Designing a nanobody against a Micrococcaceae Hpt domain-containing protein

Target sequence: MPEEALFDPQIIHTLAANLGNKALAYRFLSDYLDLLPRRKSRIIDALGDRDPEVAMDAILSLKITSAMVGAQDAENRCRILQSLVTQGNLGTAALEATALGNSIDALAADAQQILTFHDLLSPGGG

Starting nanobody, numbered sequentially like the target: QVQLQESGGGLVQAGGSLRLSCAKSGRTISILIIGWFRQAPGKEREFVAAILLRVGLTNYADSVKGRFTILRDKGMNTAYLQMNSLEPEDTAVYYCAAIAEKSRDRNKFNFWGQGTQVTVSS

In silico complex, binder last:
């Protein structure tokens, strides 16, 4: 288990600067969280099916959005997976996808905590 | 069971500073959020500041933004509140409160300290 948080304390500030305001930052993070289970499953299933075209699309979708939210470990793992799939090394890619799945689960917990914290402290703003 | 105890309160002149600490004791549990609240005589308890301990993300009431800073006490799994530019309107009993990581209701502070008096004289 990682002892350090998987998101920078400045994540909301960084997202708001990139997206134009804080409300959009929280909406993007919420959408990112909501899609993590499907993005994880798409990668794992495509590699299990030995479908590199679908795997690459799923990996790139997660890589790009992880870069935007500053989820550096997930982005790096996607970069490794991308390289393995490009090399045709789908067996090793499937093993790396398991490690990515664990990183995604921890990331989802942190993202939920951030969103819960925001909701706790904004009772009328919804 | 977890107990919270505030310290660092006292009497200070307007413009002065105080640092409030929140000590956690009792059984070891992981704290998700530490919050600071205050209650002046004859008024409802109001939110001051909170921190999401794992991430370090903070939030402040508008009345204290730029003057108060909440910071993690990394070794204690708690937080402290640095209060600068204190005004007579900041006079209140200050409470620390916590939400445990394993709490079923993460929208509600479950643990509360006994409070520490802060008095700001003009």
């Amino acid at each position: 288990m990682p002892e350090e948080a998987l998101f920078d304390p400045q994540i909301i500030h960084t997202l708001a600067a990139n997206l134009g305001n804080k409300a959009l930052a929280y909406r993007f993070l919420s959408d990112y969280l909501d899609l993590l289970p499907r993005r994880k499953s798409r990668i794992i299933d495509a590699l299990g099916d030995r479908d590199p075209e679908v795997a690459m699309d799923a990996i790139l979708s997660l890589k790009i959005t992880s870069a935007m939210v500053g989820a550096q470990d997930a982005e790096n793992r996607c970069r490794i997976l991308q390289s393995l799939v490009t090399q045709g090394n789908l067996g090793t890619a499937a093993l790396e996808a398991t490690a990515l799945g664990n990183s995604i689960d921890a990331l989802a917990a942190d993202a939920q905590q951030i969103l819960t914290f925001h909701d706790l402290l904004s009772p009328g703003g919804g | 069971q977890v107990q919270l105890q505030e310290s660092g309160g006292g009497l200070v002149q307007a413009g002065g500073s105080l640092r409030l600490s929140c000590a956690k004791s009792g059984r070891t549990i992981s704290i998700l959020i530490i919050g600071w609240f205050r209650q002046a005589p004859g008024k409802e308890r109001e939110f001051v500041a909170a921190i999401l301990l794992r991430v370090g993300l903070t939030n402040y009431a508008d009345s204290v933004k730029g003057r108060f800073t909440i910071l993690r006490d990394k070794g204690m799994n708690t937080a402290y509140l640095q209060m600068n530019s204190l005004e007579p309107e900041d006079t209140a009993v200050y409470y620390c409160a916590a939400i445990a990581e394993k709490s079923r209701d993460r929208n509600k502070f479950n643990f509360w300290g006994q409070g520490t008096q802060v008095t700001v004289s003009s």

All structures and outcomes here are computed predictions, untested by experiment.

1. The nanobody's L52, in CDR2, rests against the target's Q113, I114 and F117, while its F109, in CDR3, meets target L120. What's the likely effect of L52→Y with F109→I? Result: Likely a large loss in predicted binding, with no dependable placement on the target. Tyrosine may crowd the helix and isoleucine may fall short of it, but the two effects can't be separated here.

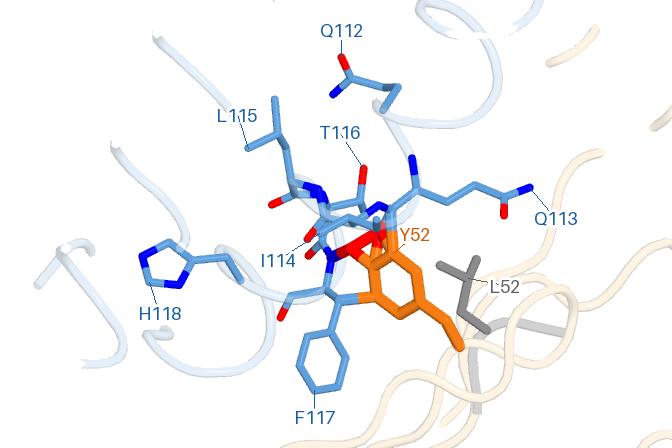
L52→Y near target Q113, I114 and F117, with the old side chain gray, the new one orange and target residues blue. The close-ups each come from a single predicted structure, whose polar contacts are dashed; a bond that most other predictions lack is treated as absent in the text.

2. Binder L57, also in CDR2, shares target I114 and F117 with L52 and additionally touches I12. Verdict on L52→H with L57→F? Result: Predicted to be strongly detrimental. The complex becomes uncertain, perhaps because rigid rings fit poorly where two leucines sat.

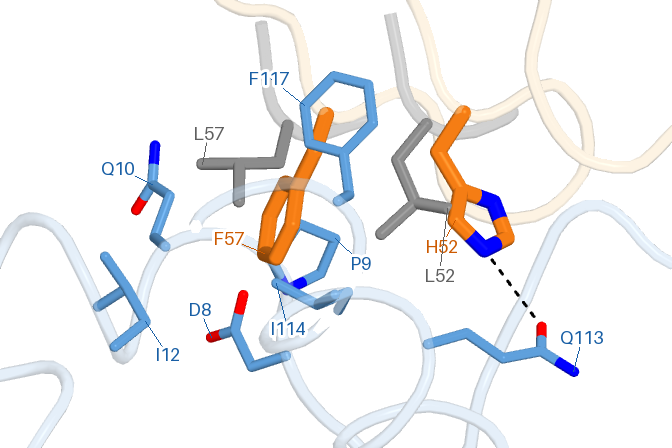
L52→H and L57→F beside target I12, Q113, I114 and F117.

3. Binder L32, in CDR1, leans on target Q113, as L52 does. Would a variant with L32→R and L52→G be expected to bind less well than the best design so far? Result: Yes, much weaker binding is predicted, and no reliable arrangement emerges. Glycine removes a central hydrophobic side chain and arginine adds a charge, so either could be responsible.

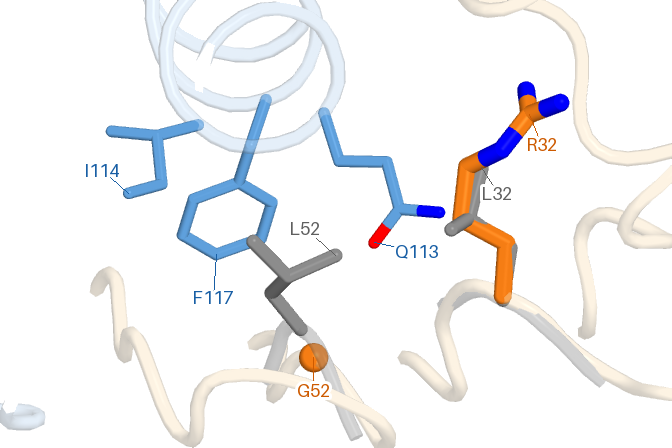
L32→R and L52→G, overlaid on the earlier design's pose, with target Q113, I114 and F117.

4. The binder's small A50, in CDR2, sits against target F117 and L121. True or false: A50→L strengthens predicted binding. Result: False; predicted binding gets far weaker, and the nanobody has no clear seat. A methyl group already reaches the target here, so leucine probably lacks room.

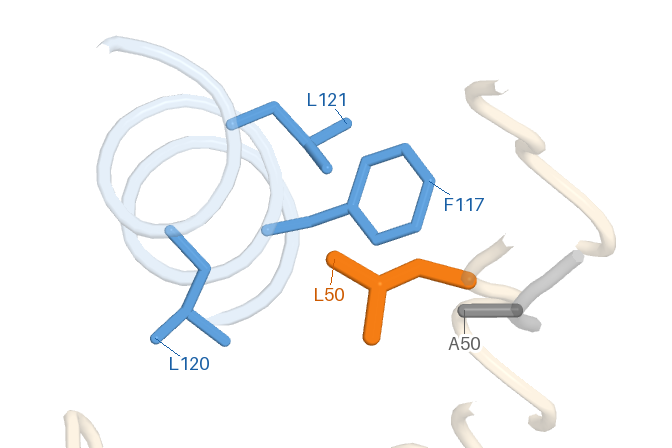
A50→L facing target F117, L120 and L121.

5. Binder L57 covers target I12, I114 and F117, whereas N107, in CDR3, only grazes T116 and L120. After L57→A and N107→D, is the binder expected to attach better? Result: No, it is expected to attach far less well, with no trustworthy model of the complex. Alanine gives up hydrophobic surface, and aspartate may be repelled by target D119. Neither is tested alone.

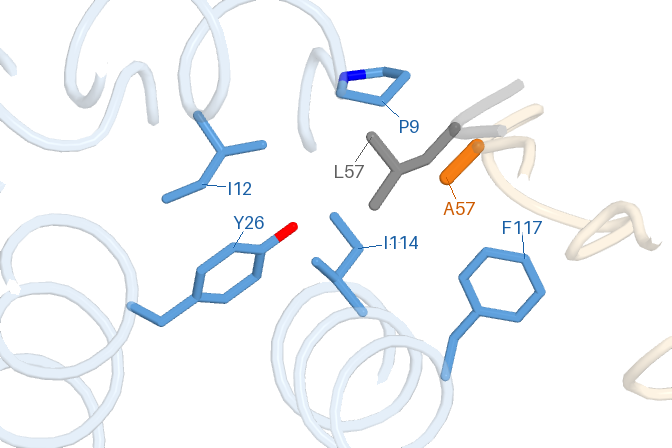
L57→A near target P9, I12, I114 and F117.

6. Binder L52 still lies on target Q113, I114 and F117. What's the likely effect of L52→M alone? Result: Likely a steep loss in predicted binding, leaving the docking in doubt. Methionine is hydrophobic and similar in size, which suggests that leucine's branched shape matters.

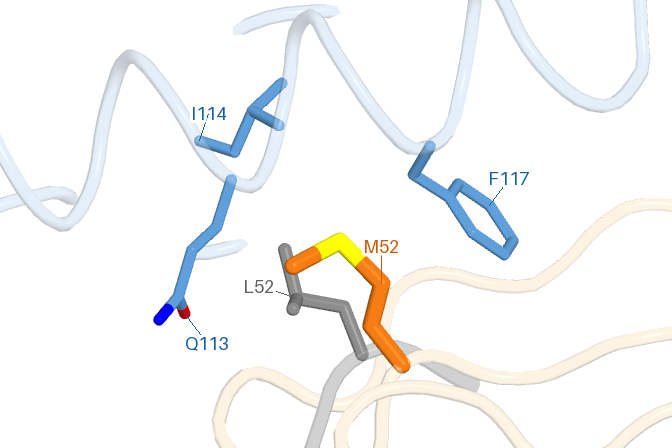
L52→M against target Q113, I114 and F117.

7. The ring of binder F109 contacts target L120. Verdict on F109→G? Result: Highly detrimental, by prediction, with no convincing fit. Losing the ring probably uncovers L120 and may loosen CDR3 itself.

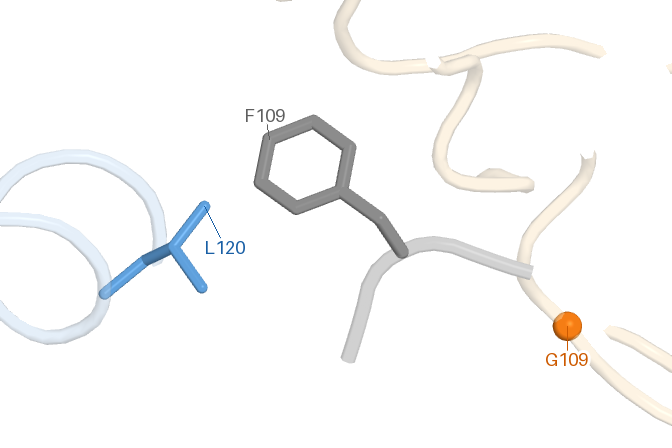
F109→G, superimposed on the earlier design's pose, with target L120.

8. Binder V55, in CDR2, touches target I114. Would the V55→T variant be expected to bind less well than the best design so far? Result: Yes, far weaker binding is predicted, and the nanobody's position is unresolved. Threonine keeps valine's shape but swaps a methyl for a hydroxyl, so this spot seems to reject polarity.

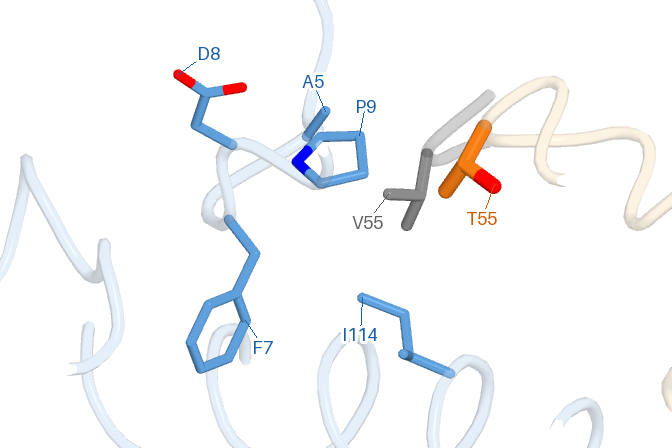
V55→T near target A5, F7 and I114.

9. Binder L57 lies across target I12, I114 and F117. True or false: L57→I strengthens predicted binding. Result: True, predicted binding improves, and the mutation is kept. I57 holds on to I114 and F117 while trading I12 for P9. Binder V55 also gains target F7, and binder R54 gains target M1. Branching closer to the backbone may settle CDR2 against the target's N-terminal loop.

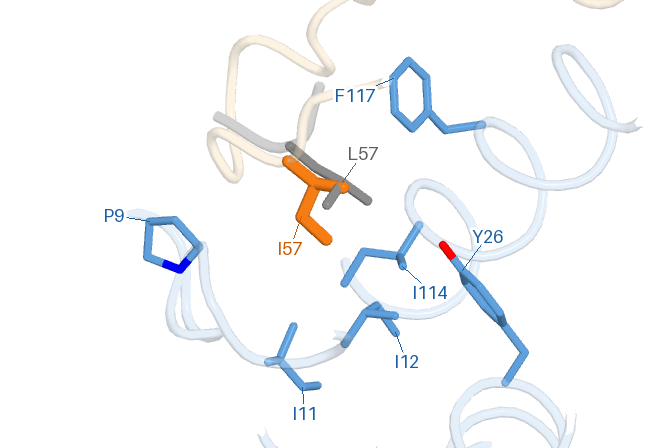
L57→I among target P9, I12, I114 and F117.

10. In the design carrying I57, the CDR3 residues R106 and N107 only brush target L120. After R106→K and N107→M, is the binder expected to attach better? Result: Yes, it is, and both mutations are carried forward. M107 lies against target D119 and L120, while K106 skims T116 and L120. Binder I33 picks up L120, and R54 lets go of M1. Fuller coverage of L120 may help, though neither mutation can be credited alone.

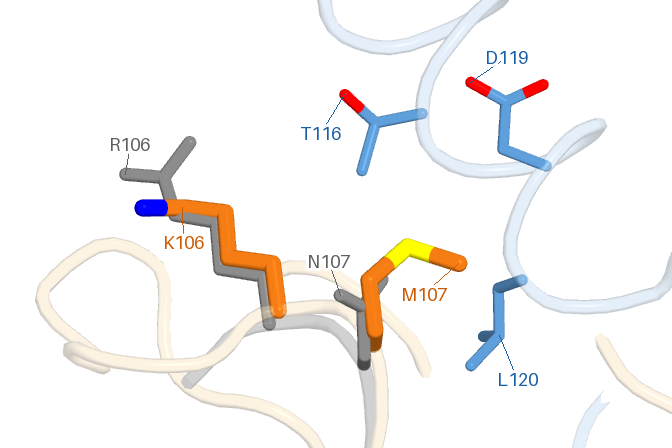
R106→K and N107→M beside target T116, D119 and L120.

11. With I57, K106 and M107 in place, binder L52 still meets target Q113, I114 and F117. What's the likely effect of L52→M now? Result: Likely another large loss, again without a credible binding mode. The gains elsewhere do not appear to relax the preference for leucine.

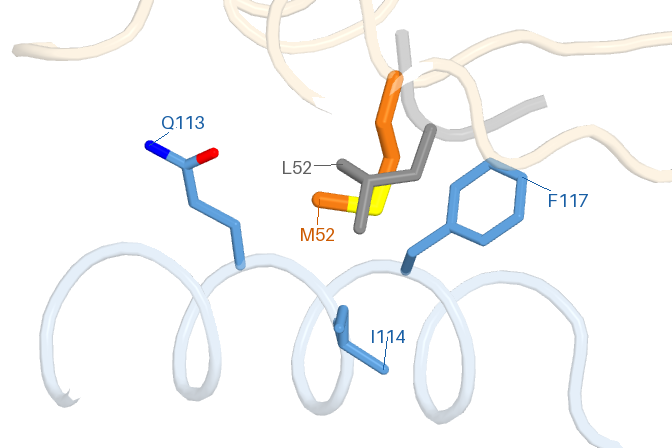
L52→M in the updated design, near target Q113, I114 and F117.

12. Binder V55 now touches both F7 and I114 on the target. Verdict on V55→K? Result: Predicted to be severely detrimental, with the placement left uncertain. As with threonine, a polar group, this time charged, probably sits badly against these hydrophobic residues.

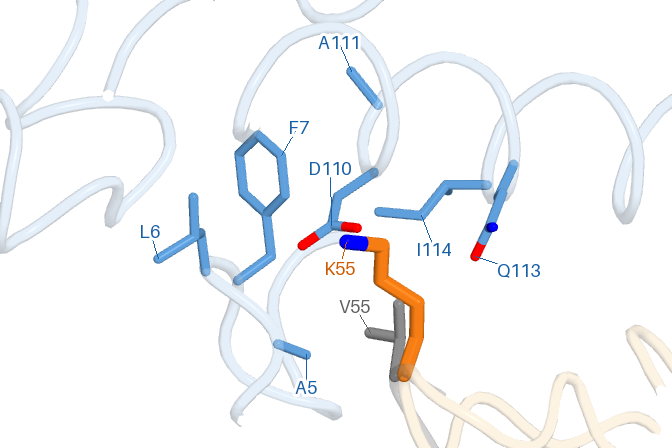
V55→K, laid over the earlier design's pose, near target F7, D110 and I114.

13. Binder F109 remains against target L120. Would a variant with only F109→I be expected to bind less well than the best design so far? Result: Yes, much weaker binding is predicted, and no firm pose is found. Together with the glycine variant, this suggests a need for phenylalanine's size or flat ring, beyond hydrophobicity alone.

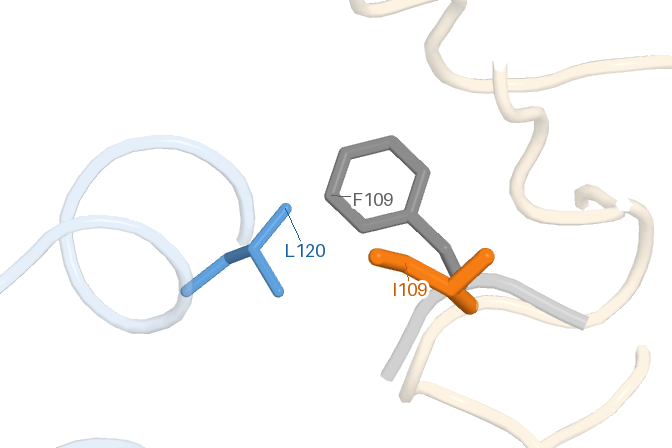
F109→I, mapped onto the earlier design's pose, with target L120.

14. Binder L32 contacts target Q113. True or false: L32→M strengthens predicted binding. Result: True, predicted binding improves, and M32 joins the best design so far. It keeps Q113 and adds target T116, so the longer, flexible, uncharged side chain seems to reach further along the helix.

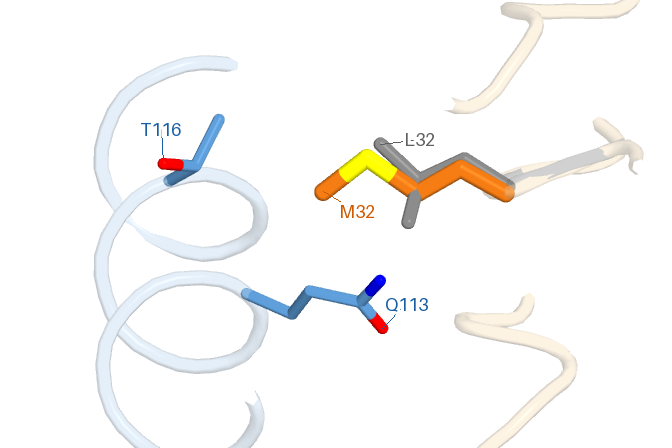
L32→M alongside target Q113 and T116.

15. Binder V55 sits against target F7 and I114. After V55→I, is the binder expected to attach better? Result: No, about as before, so valine stays. I55 keeps I114 and exchanges F7 for D110. Unlike threonine and lysine, it preserves the nonpolar surface, which probably explains why it is tolerated.

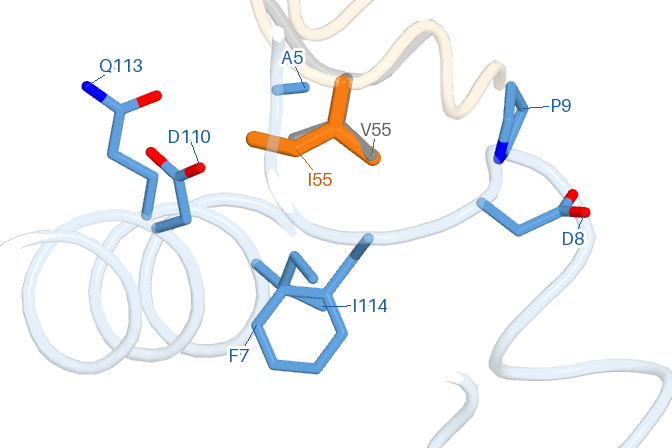
V55→I near target F7, D110 and I114.

16. Binder M107 rests on target D119 and L120. What's the likely effect of M107→T? Result: Likely no real change, and methionine is retained. T107 loses D119 and only glances off L120. Methionine's extra contacts therefore seem dispensable, which cautions against crediting them for the gain in variant 10.

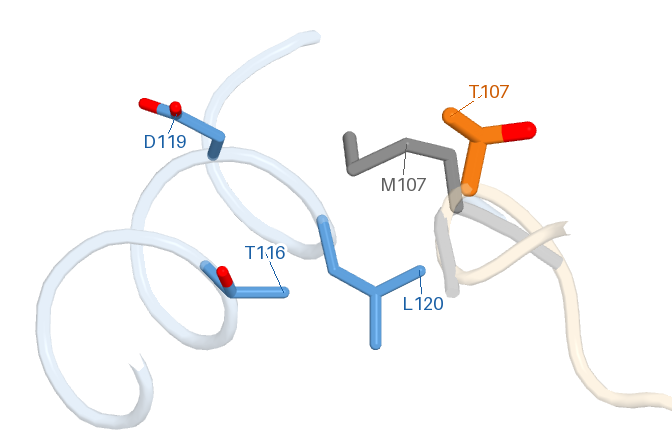
M107→T next to target T116, D119 and L120.

17. Binder V55 touches target F7 and I114, while R104, in CDR3, has no lasting contact with the target. Verdict on V55→I with R104→P? Result: Predicted to be neutral, and neither is adopted. I55 again meets D110 and I114, and P104 makes no regular contact. Since V55→I alone is also neutral, proline appears to be tolerated here.

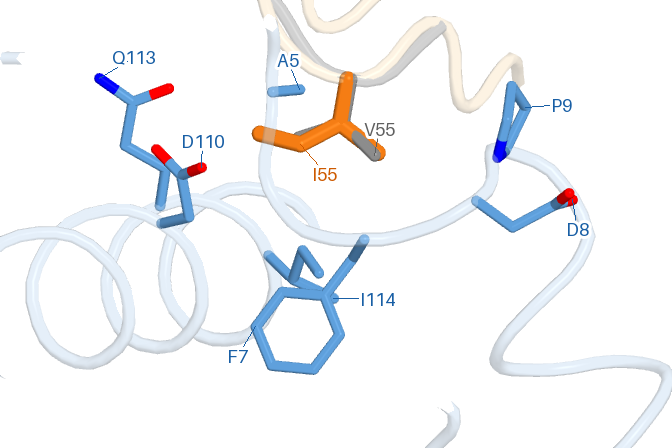
V55→I, from the double variant, near target F7, D110 and I114.

The best design overall is variant 14, which carries L32→M, L57→I, R106→K and N107→M. Its modelled interface is confident, and it is predicted to bind far better than the starting nanobody.

Final sequence: QVQLQESGGGLVQAGGSLRLSCAKSGRTISIMIIGWFRQAPGKEREFVAAILLRVGITNYADSVKGRFTILRDKGMNTAYLQMNSLEPEDTAVYYCAAIAEKSRDKMKFNFWGQGTQVTVSS

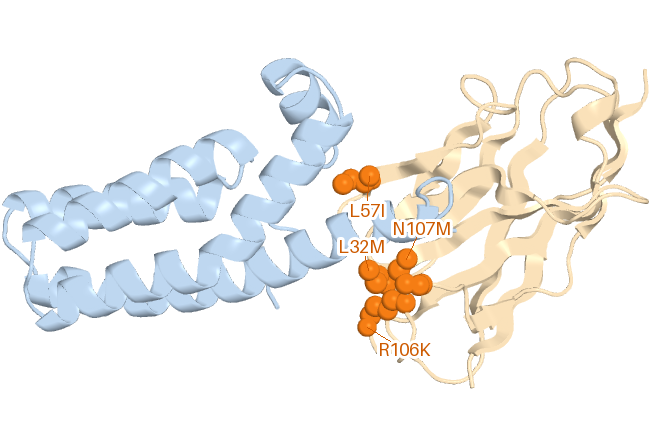
The final complex, with the target pale blue, the binder pale orange and the side chains that differ from the start as orange spheres.

What does this target want from a binder? The predictions favor closely fitted hydrophobic side chains over its helical I114, F117, L120 and L121. CDR2 carries much of the interface, with a small alanine at binder position 50, leucine at 52, valine or isoleucine at 55 and isoleucine at 57. In CDR3, phenylalanine is favored at 109, against target L120. In CDR1, methionine at 32 spans target Q113 and T116. The K106 and M107 pair is favored too, with K106 resting on target T116 in the final model, though threonine serves about as well at 107.

Binder R54 supplies a polar anchor, forming a salt bridge with target D110 and hydrogen bonds to the backbone of P2 and E4. Binder I33, F47, N59 and I99 complete the cover over target F117, L120 and L121. None of these five is mutated, so the case for keeping them rests on modelled contacts alone.

The predictions argue against added bulk at binder position 50, replacing leucine at 52 even with methionine, polar or charged side chains at 55, and smaller ones at 109. Phenylalanine or alanine at 57, arginine at 32 and aspartate at 107 appear only in poorly faring double variants, so their individual effects remain unknown.